Side-chain substitutions in a nanobody designed against a DUF2384 domain-containing protein

The target, a DUF2384 domain-containing protein from Pseudomonadota: MTNANAALNSAQSRKTMSGAGLRTFFNIADLWKLNGKECMTLLGVTNESTYYKWKKNPDCCTLARDTLERLSYILGIYKALQILLPREDAADDWIKKANNAPLFNGRSALDRMLSGNVVDLFIVRQYLDAQRGGI

The starting nanobody (VHH): EVQLQASGGGLVQPGGSLRLSCAASGISVRDYLMSWYRQAPGKQREVVATIIPSGSTAYQDSVEGRFTISRDMAKNTVYLQMNSLKPEDTAVYFCNAAIIDGSLLEYWGQGTQVTVSS

The predicted pose of the binder on its target:
């Protein structure tokens, strides 16, 4: 492992991760029945033409680090739900259900995730990791 | 090393059927978001069907009711049953496995050509 290999991989890795992340995200968004506004909020994108360009051609662009971080948390949340809630309809619906845990205070996890802040995605991910009994 | 080997393409008349197979090694198809994509000449690659670890499926509107994605855990293989084929289904079909652990990684199989012509 060398610094030269790390430098060569960062831009290429981000482009590869961008395509993979967007494709996987839109598949999950379909399963969660998210609308376009919700998807834009989760991705941290405000320009509709940029959003629909990503949706139509996930290989178009290299995403910013903030967007890649958001994708990583969102996919991690999805995976944690599939582990915690093996019944297929329960896992796919949990994100929208009201939740009385103190973190959500009667609102859904999706409501928290839709704050527009990346830290709230991280917090939801951390909550689910704690529910799996692991650190 | 992860490998996805897609097969089952061919030439078929409109209204015909084909079954595509994607044999995986190095990963378990149970643990990945498995998808079939297709790419027609001059067009962008598009998702056709997806099956997730829980077993839930999703389909592109144009193929819903005609195509069925399934998997066989014992053979570590994902299938795409394509019925009532139309000329617009002509494309190279690709198998995809997406890692859903936040690493934003995926694996692609080699394409298999499906041609629907009268």
């Amino acid at each position: 492992m060398t610094n030269a290999n790390a430098a060569l991989n960062s831009a290429q890795s981000r482009k590869t991760m961008s395509g993979a992340g967007l494709r996987t995200f839109f598949n999950i968004a379909d399963l969660w029945k998210l609308n376009g506004k919700e998807c834009m909020t989760l991705l941290g994108v405000t320009n509709e033409s940029t959003y629909y360009k990503w949706k139509k051609n996930p290989d178009c662009c290299t995403l910013a680090r903030d967007t890649l971080e958001r994708l990583s948390y969102i996919l991690g949340i999805y995976k944690a739900l599939q582990i915690l809630l093996p019944r297929e309809d329960a896992a796919d619906d949990w994100i929208k259900k009201a939740n009385n845990a103190p973190l959500f205070n009667g609102r859904s996890a999706l409501d928290r995730m839709l704050s527009g802040n990346v830290v709230d995605l991280f917090i939801v991910r951390q909550y689910l990791d704690a529910q799996r009994g692991g650190i | 090393e992860v490998q996805l080997q897609a097969s089952g393409g061919g030439l078929v008349q409109p209204g015909g059927s084909l079954r595509l197979s994607c044999a995986a090694s190095g990963i378990s198809v149970r643990d990945y978001l498995m998808s079939w994509y297709r790419q027609a000449p001059g067009k962008q690659r598009e998702v056709v069907a997806t099956i997730i670890p829980s077993g839930s499926t999703a389909y592109q509107d144009s193929v819903e009711g005609r195509f069925t994605i399934s998997r066989d855990m014992a053979k570590n293989t994902v299938y795409l049953q394509m019925n009532s084929l139309k000329p617009e289904d002509t494309a190279v079909y690709f198998c995809n496995a997406a890692i859903i652990d936040g690493s934003l990684l995926e694996y692609w199989g080699q394409g298999t050509q499906v041609t629907v012509s009268s």

The site was largely helical. In the starting model, the nanobody's CDR3 lay against target residues from Met17 to Thr24 and from Leu68 to Lys79. CDR1 and CDR2 met the target's Asn27, CDR2 also reached Leu31, Glu88 and Asp92, and framework residues rested against Arg23 and Asn57. Residues are numbered sequentially along each chain, without an antibody numbering scheme. All structures were computer models, and all effects on binding were predicted from them rather than measured. Each candidate carried one nanobody substitution and was compared with the baseline, the best design up to that point.

The first candidate, A98D, replaced a CDR3 alanine that sat against the target's Thr24. It underperformed the starting design in silico by a wide margin. No reliable model of the complex emerged. Aspartate is larger than alanine and costly to strip of water, so it was probably ill suited to a close contact with threonine.

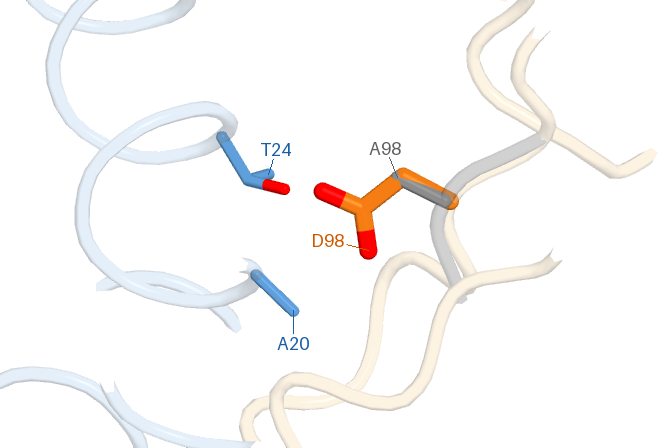
A98D laid onto the baseline pose near target Ala20 and Thr24, with the old side chain in gray, the new one in orange and target residues in blue. Throughout, dashed lines are the polar contacts of just the one model drawn; only those that persist from model to model count as bonds in the text.

I99P altered the next CDR3 residue, an isoleucine that only grazed the target's Leu75. This candidate also underperformed severely in silico, and its placement on the target was uncertain. With so little direct contact to lose, the likelier cause was the backbone: proline restricts its angles and removes an amide hydrogen, which may have distorted the loop.

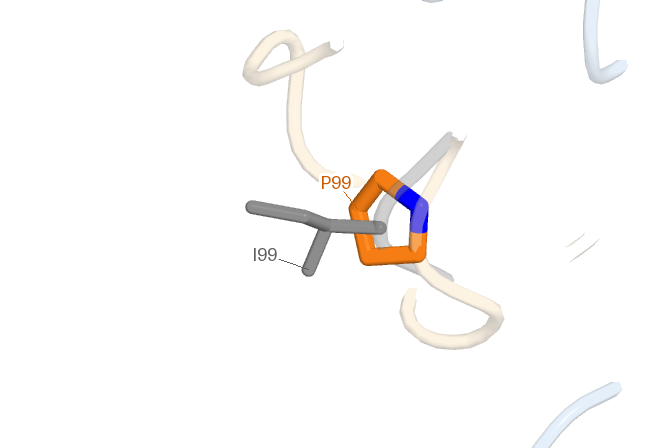
I99P laid onto the baseline pose, with no target residue close enough to be drawn.

In I100L, the CDR3 isoleucine lying against the target's Tyr78 and Lys79 became leucine. The candidate strongly outperformed the starting design in silico and became the baseline. Leu100 kept the same partners, while the nanobody's Thr50 and Ser54 lost their packing against target Asn27 and Glu88, respectively. These contacts did not explain the gain. Leucine branches farther from the backbone and may have fitted the tyrosine ring and the lysine's hydrocarbon stem more comfortably.

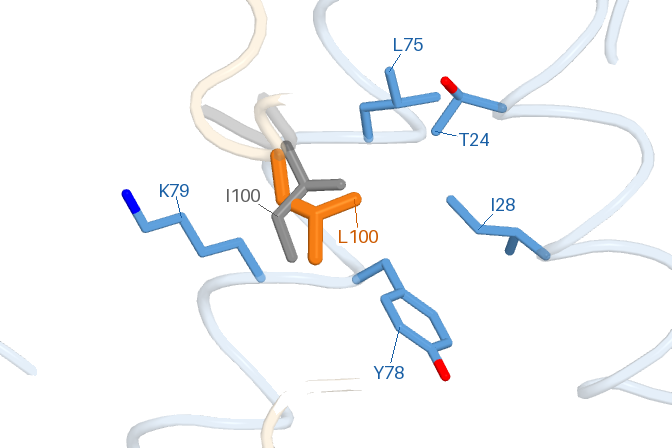
I100L among target Thr24, Ile28, Leu75, Tyr78 and Lys79.

A58M lengthened a CDR2 alanine that was in marginal contact with the target's Asp30 and Leu31. In silico it underperformed the baseline heavily. No binding mode could be assigned with confidence. The gap beside this target helix may have had room for a methyl group but not for methionine.

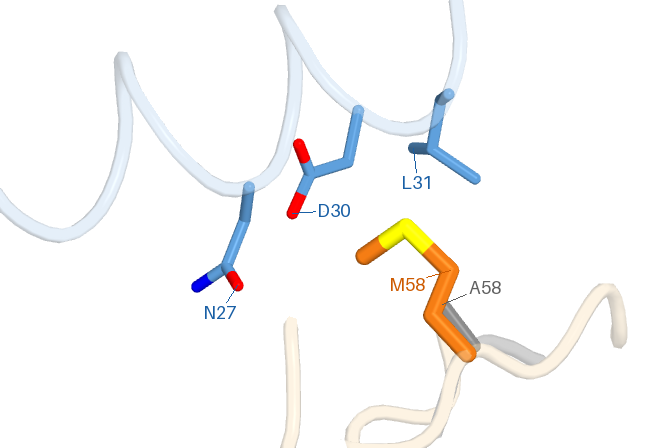
A58M beside target Asn27, Asp30 and Leu31.

L100P exchanged the nanobody's new leucine, which rested on target Tyr78 and Lys79, for proline. The candidate underperformed markedly in silico, leaving no trustworthy model of the complex. Proline would be expected both to shorten the reach toward those residues and to constrain the CDR3 backbone.

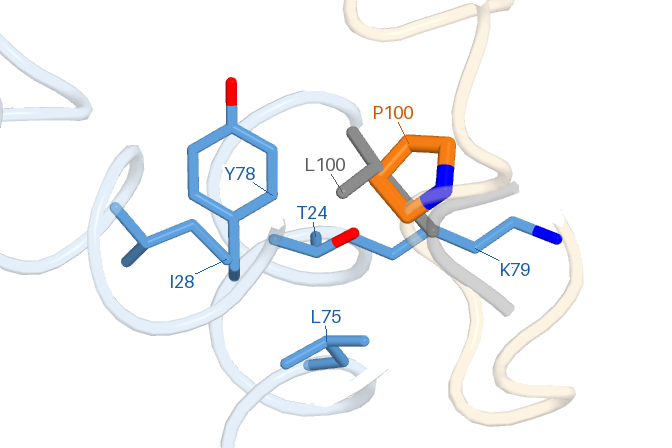
L100P with target Thr24, Ile28, Leu75, Tyr78 and Lys79.

L105Y put tyrosine in place of a CDR3 leucine that just brushed the target's Ala20. It underperformed in silico, and Leu105 was retained. The tyrosine made the same faint contact, so the larger ring found no new partner, and the contacts offered no clear reason for the decline.

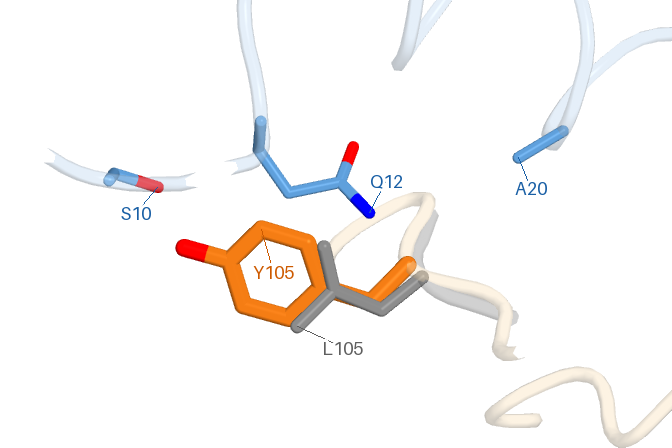
L105Y near target Ser10, Gln12 and Ala20.

The next candidate was E106Q. The nanobody's Glu106, in CDR3, lay against the target's Ala20 and formed a salt bridge with its Arg23. The substitution underperformed in silico by a large margin, and the complex could not be modelled convincingly. Glutamine has nearly the shape of glutamate but no charge, which suggests that pairing with Arg23 was an important part of the predicted binding.

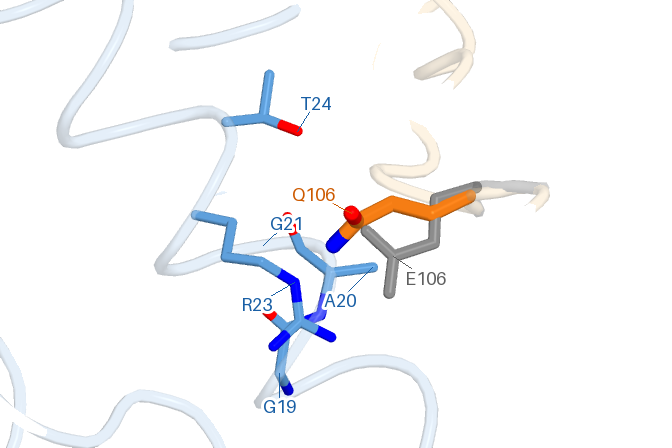
E106Q laid onto the baseline pose near target Ala20, Arg23 and Thr24.

D101E added a methylene to a CDR3 aspartate that made only slight contact with the target's Lys79. Although the charge was preserved, the candidate greatly underperformed in silico. It yielded no dependable pose, and so faint a contact could not account for that. The shorter aspartate may have helped hold the turn of the loop, as it often does beside glycine.

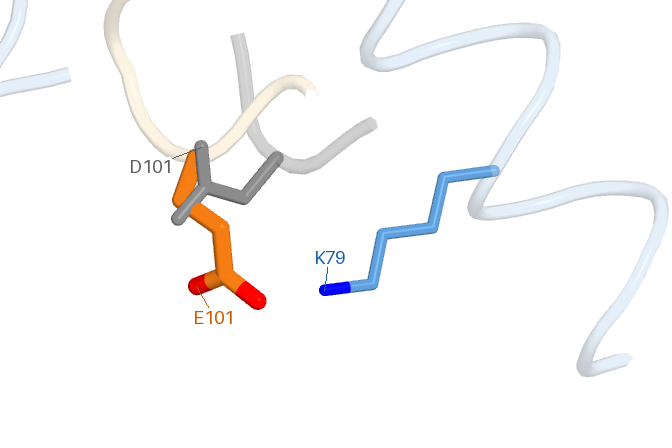
D101E laid onto the baseline pose beside target Lys79.

L104F enlarged a CDR3 leucine nestled among the target's Met17, Gly21, Leu68, Leu71 and Ser72. This candidate underperformed the baseline in silico. Phenylalanine kept those neighbours and also reached target Leu75. Elsewhere, the nanobody's Thr50 regained its packing with Asn27, and its Asp101 formed a salt bridge with Lys79. However, nanobody Ala98 lost contact with target Thr24, and the backbone of Gly102 lost its hydrogen bond to target Ser72. The ring appeared to enter this mostly hydrophobic pocket at the price of displacing the surrounding loop.

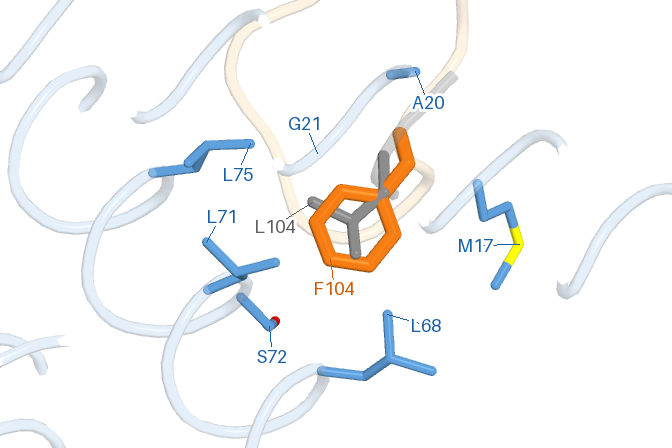
L104F among target Met17, Gly21, Leu68, Leu71, Ser72 and Leu75.

L104Y introduced tyrosine at the same position, where leucine occupied the pocket between target Met17, Gly21, Leu68, Leu71 and Ser72. The result was a severe underperformance in silico, with no credible bound arrangement. Tyrosine presumably shared the bulk problem of phenylalanine and added a hydroxyl that would be hard to satisfy in largely nonpolar surroundings.

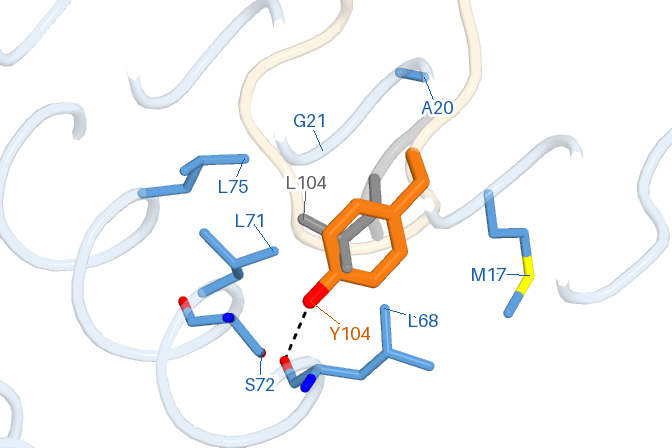
L104Y among target Met17, Gly21, Leu68, Leu71, Ser72 and Leu75.

In S103R, a CDR3 serine that skimmed the target's Met17 became arginine. In silico the candidate underperformed substantially. Its position on the target remained unresolved, and the original contact gave little clue why. A long, charged side chain may have disturbed the turn that presented the neighbouring Gly102 and Leu104.

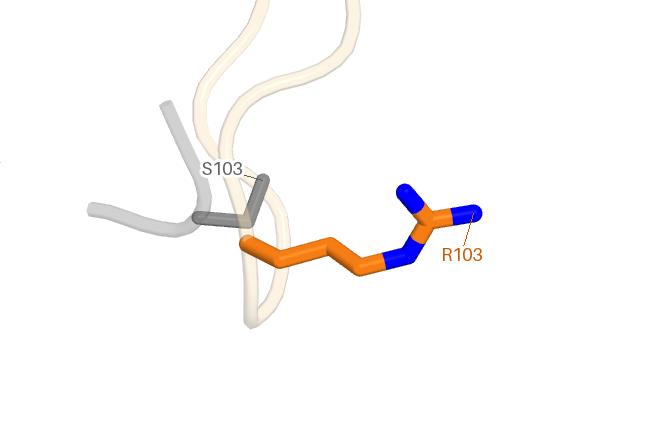
S103R, with no target residue close enough to be drawn.

S56R placed arginine in CDR2, at a serine that in the current baseline only lightly contacted the target's Glu88. It outperformed that baseline in silico and was carried forward together with I100L. Arg56 lay against target Leu31 and Glu88, donated a hydrogen bond to the Leu31 backbone and formed a salt bridge with Asp92. Its length and positive charge seemed to suit this acidic part of the target well enough to offset the nearby positive charge of target Lys33.

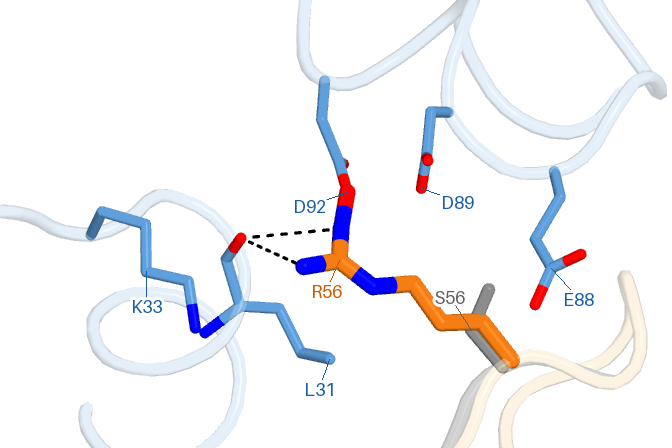
S56R with target Leu31, Lys33, Glu88, Asp89 and Asp92.

L33N substituted asparagine for the CDR1 leucine that rested against the target's Asn27. The candidate underperformed sharply in silico and produced no well-defined complex. Two asparagines can hydrogen-bond, but nothing indicated that they did here. The leucine may have supplied nonpolar packing, against the target or beneath the nanobody's own loops, that an amide could not replace.

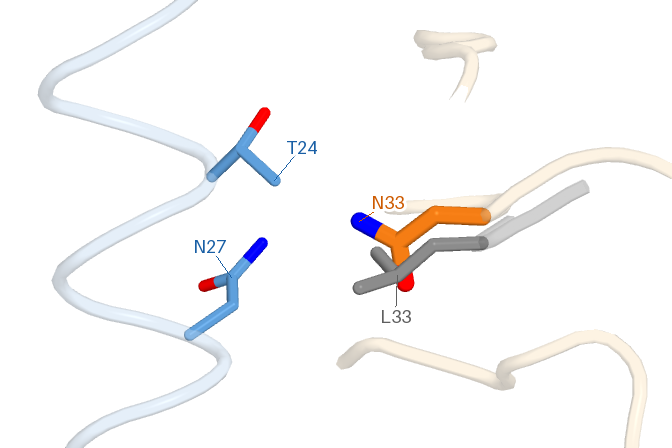
L33N near target Thr24 and Asn27.

L100I restored the original isoleucine at the nanobody position contacting target Tyr78 and Lys79, now with Arg56 present. It underperformed in silico, so leucine stayed. Isoleucine met the same partners, but the nanobody's Ser54 lost a hydrogen bond to the target's Gln82. Leucine was thus preferred in both backgrounds, suggesting that branching at this position subtly influenced how the nanobody was seated.

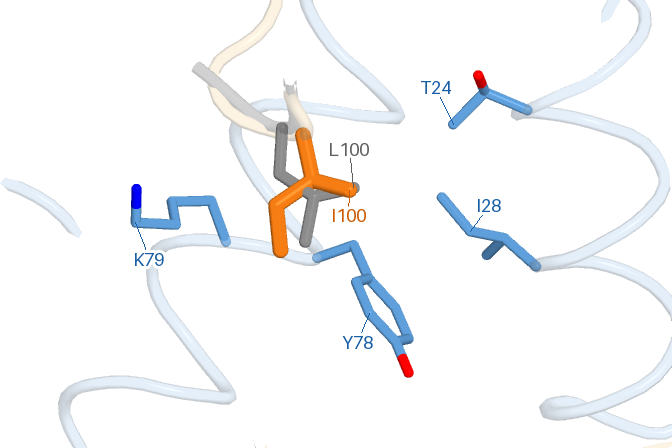
L100I among target Thr24, Ile28, Tyr78 and Lys79.

I52S shortened a CDR2 isoleucine that by this stage lay against the target's Tyr78. The candidate outperformed the baseline in silico by a wide margin and was adopted. Ser52 still contacted Tyr78. The nanobody's Pro53 now rested on target Gln82, the backbone of its Ser54 hydrogen-bonded to that glutamine, and its Ser35 gained a hydrogen bond to target Asn27. In exchange, Asn27 lost its packing with nanobody Leu33 and its hydrogen bond with Thr50. Arg56 gave up the salt bridge to target Asp92 and, in this model, paired with Asp89 and Asp93. Removing bulk probably let CDR2 settle closer to Gln82.

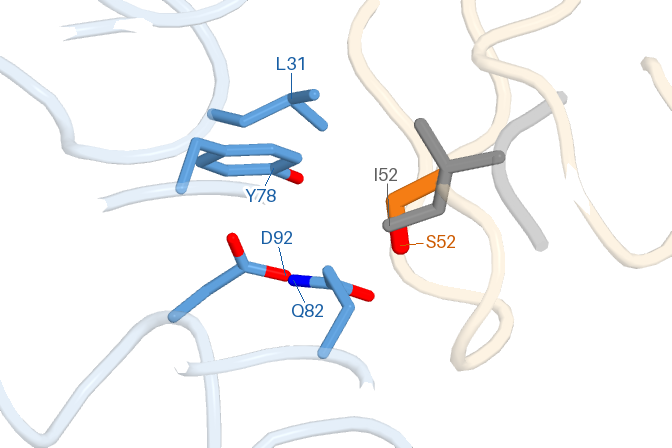
I52S with target Leu31, Tyr78, Gln82 and Asp92.

The best design overall combined I52S, S56R and I100L. It far outperformed the starting nanobody in silico, and its interface was modelled with confidence.

The final sequence: EVQLQASGGGLVQPGGSLRLSCAASGISVRDYLMSWYRQAPGKQREVVATISPSGRTAYQDSVEGRFTISRDMAKNTVYLQMNSLKPEDTAVYFCNAAILDGSLLEYWGQGTQVTVSS

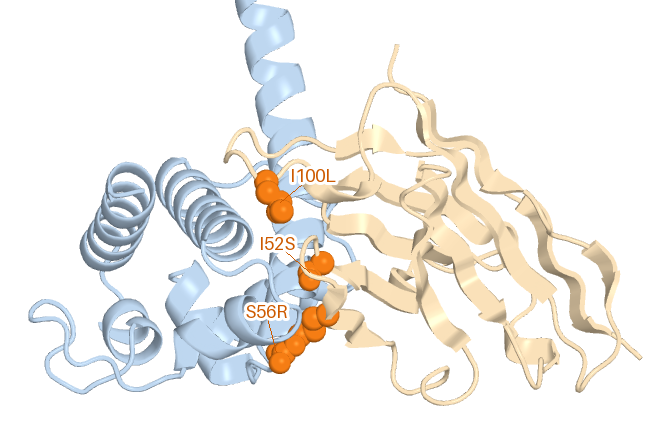
The final complex, with the target in pale blue, the nanobody in pale orange and the side chains that differ from the start as orange spheres.

Taken together, the predictions favored a CDR3 with closely matched side chains: leucine at 104 in the target pocket formed by Met17, Gly21, Leu68 and Leu71, leucine at 100 against Tyr78 and Lys79, a small alanine at 98 against Thr24, and a negative charge at 106 opposite Arg23. In CDR2 they favored a small serine at 52 near target Tyr78, arginine at 56 reaching the acidic stretch around Asp89 to Asp93, and alanine at 58 beside Asp30 and Leu31. The final model also featured the nanobody's Gly102 backbone bonded to target Ser72, Pro53 and Ser54 at Gln82, Ser35 and Tyr37 at Asn27, and Tyr37 and Trp108 against Arg23, although none of these nanobody positions was varied.

The predictions disfavored proline at nanobody positions 99 and 100, aromatic rings at 104 and 105, aspartate at 98, methionine at 58, asparagine at 33 and loss of the charge at 106. They also favored keeping Asp101 and Ser103, where even residues that scarcely met the target did not tolerate the longer side chains tried.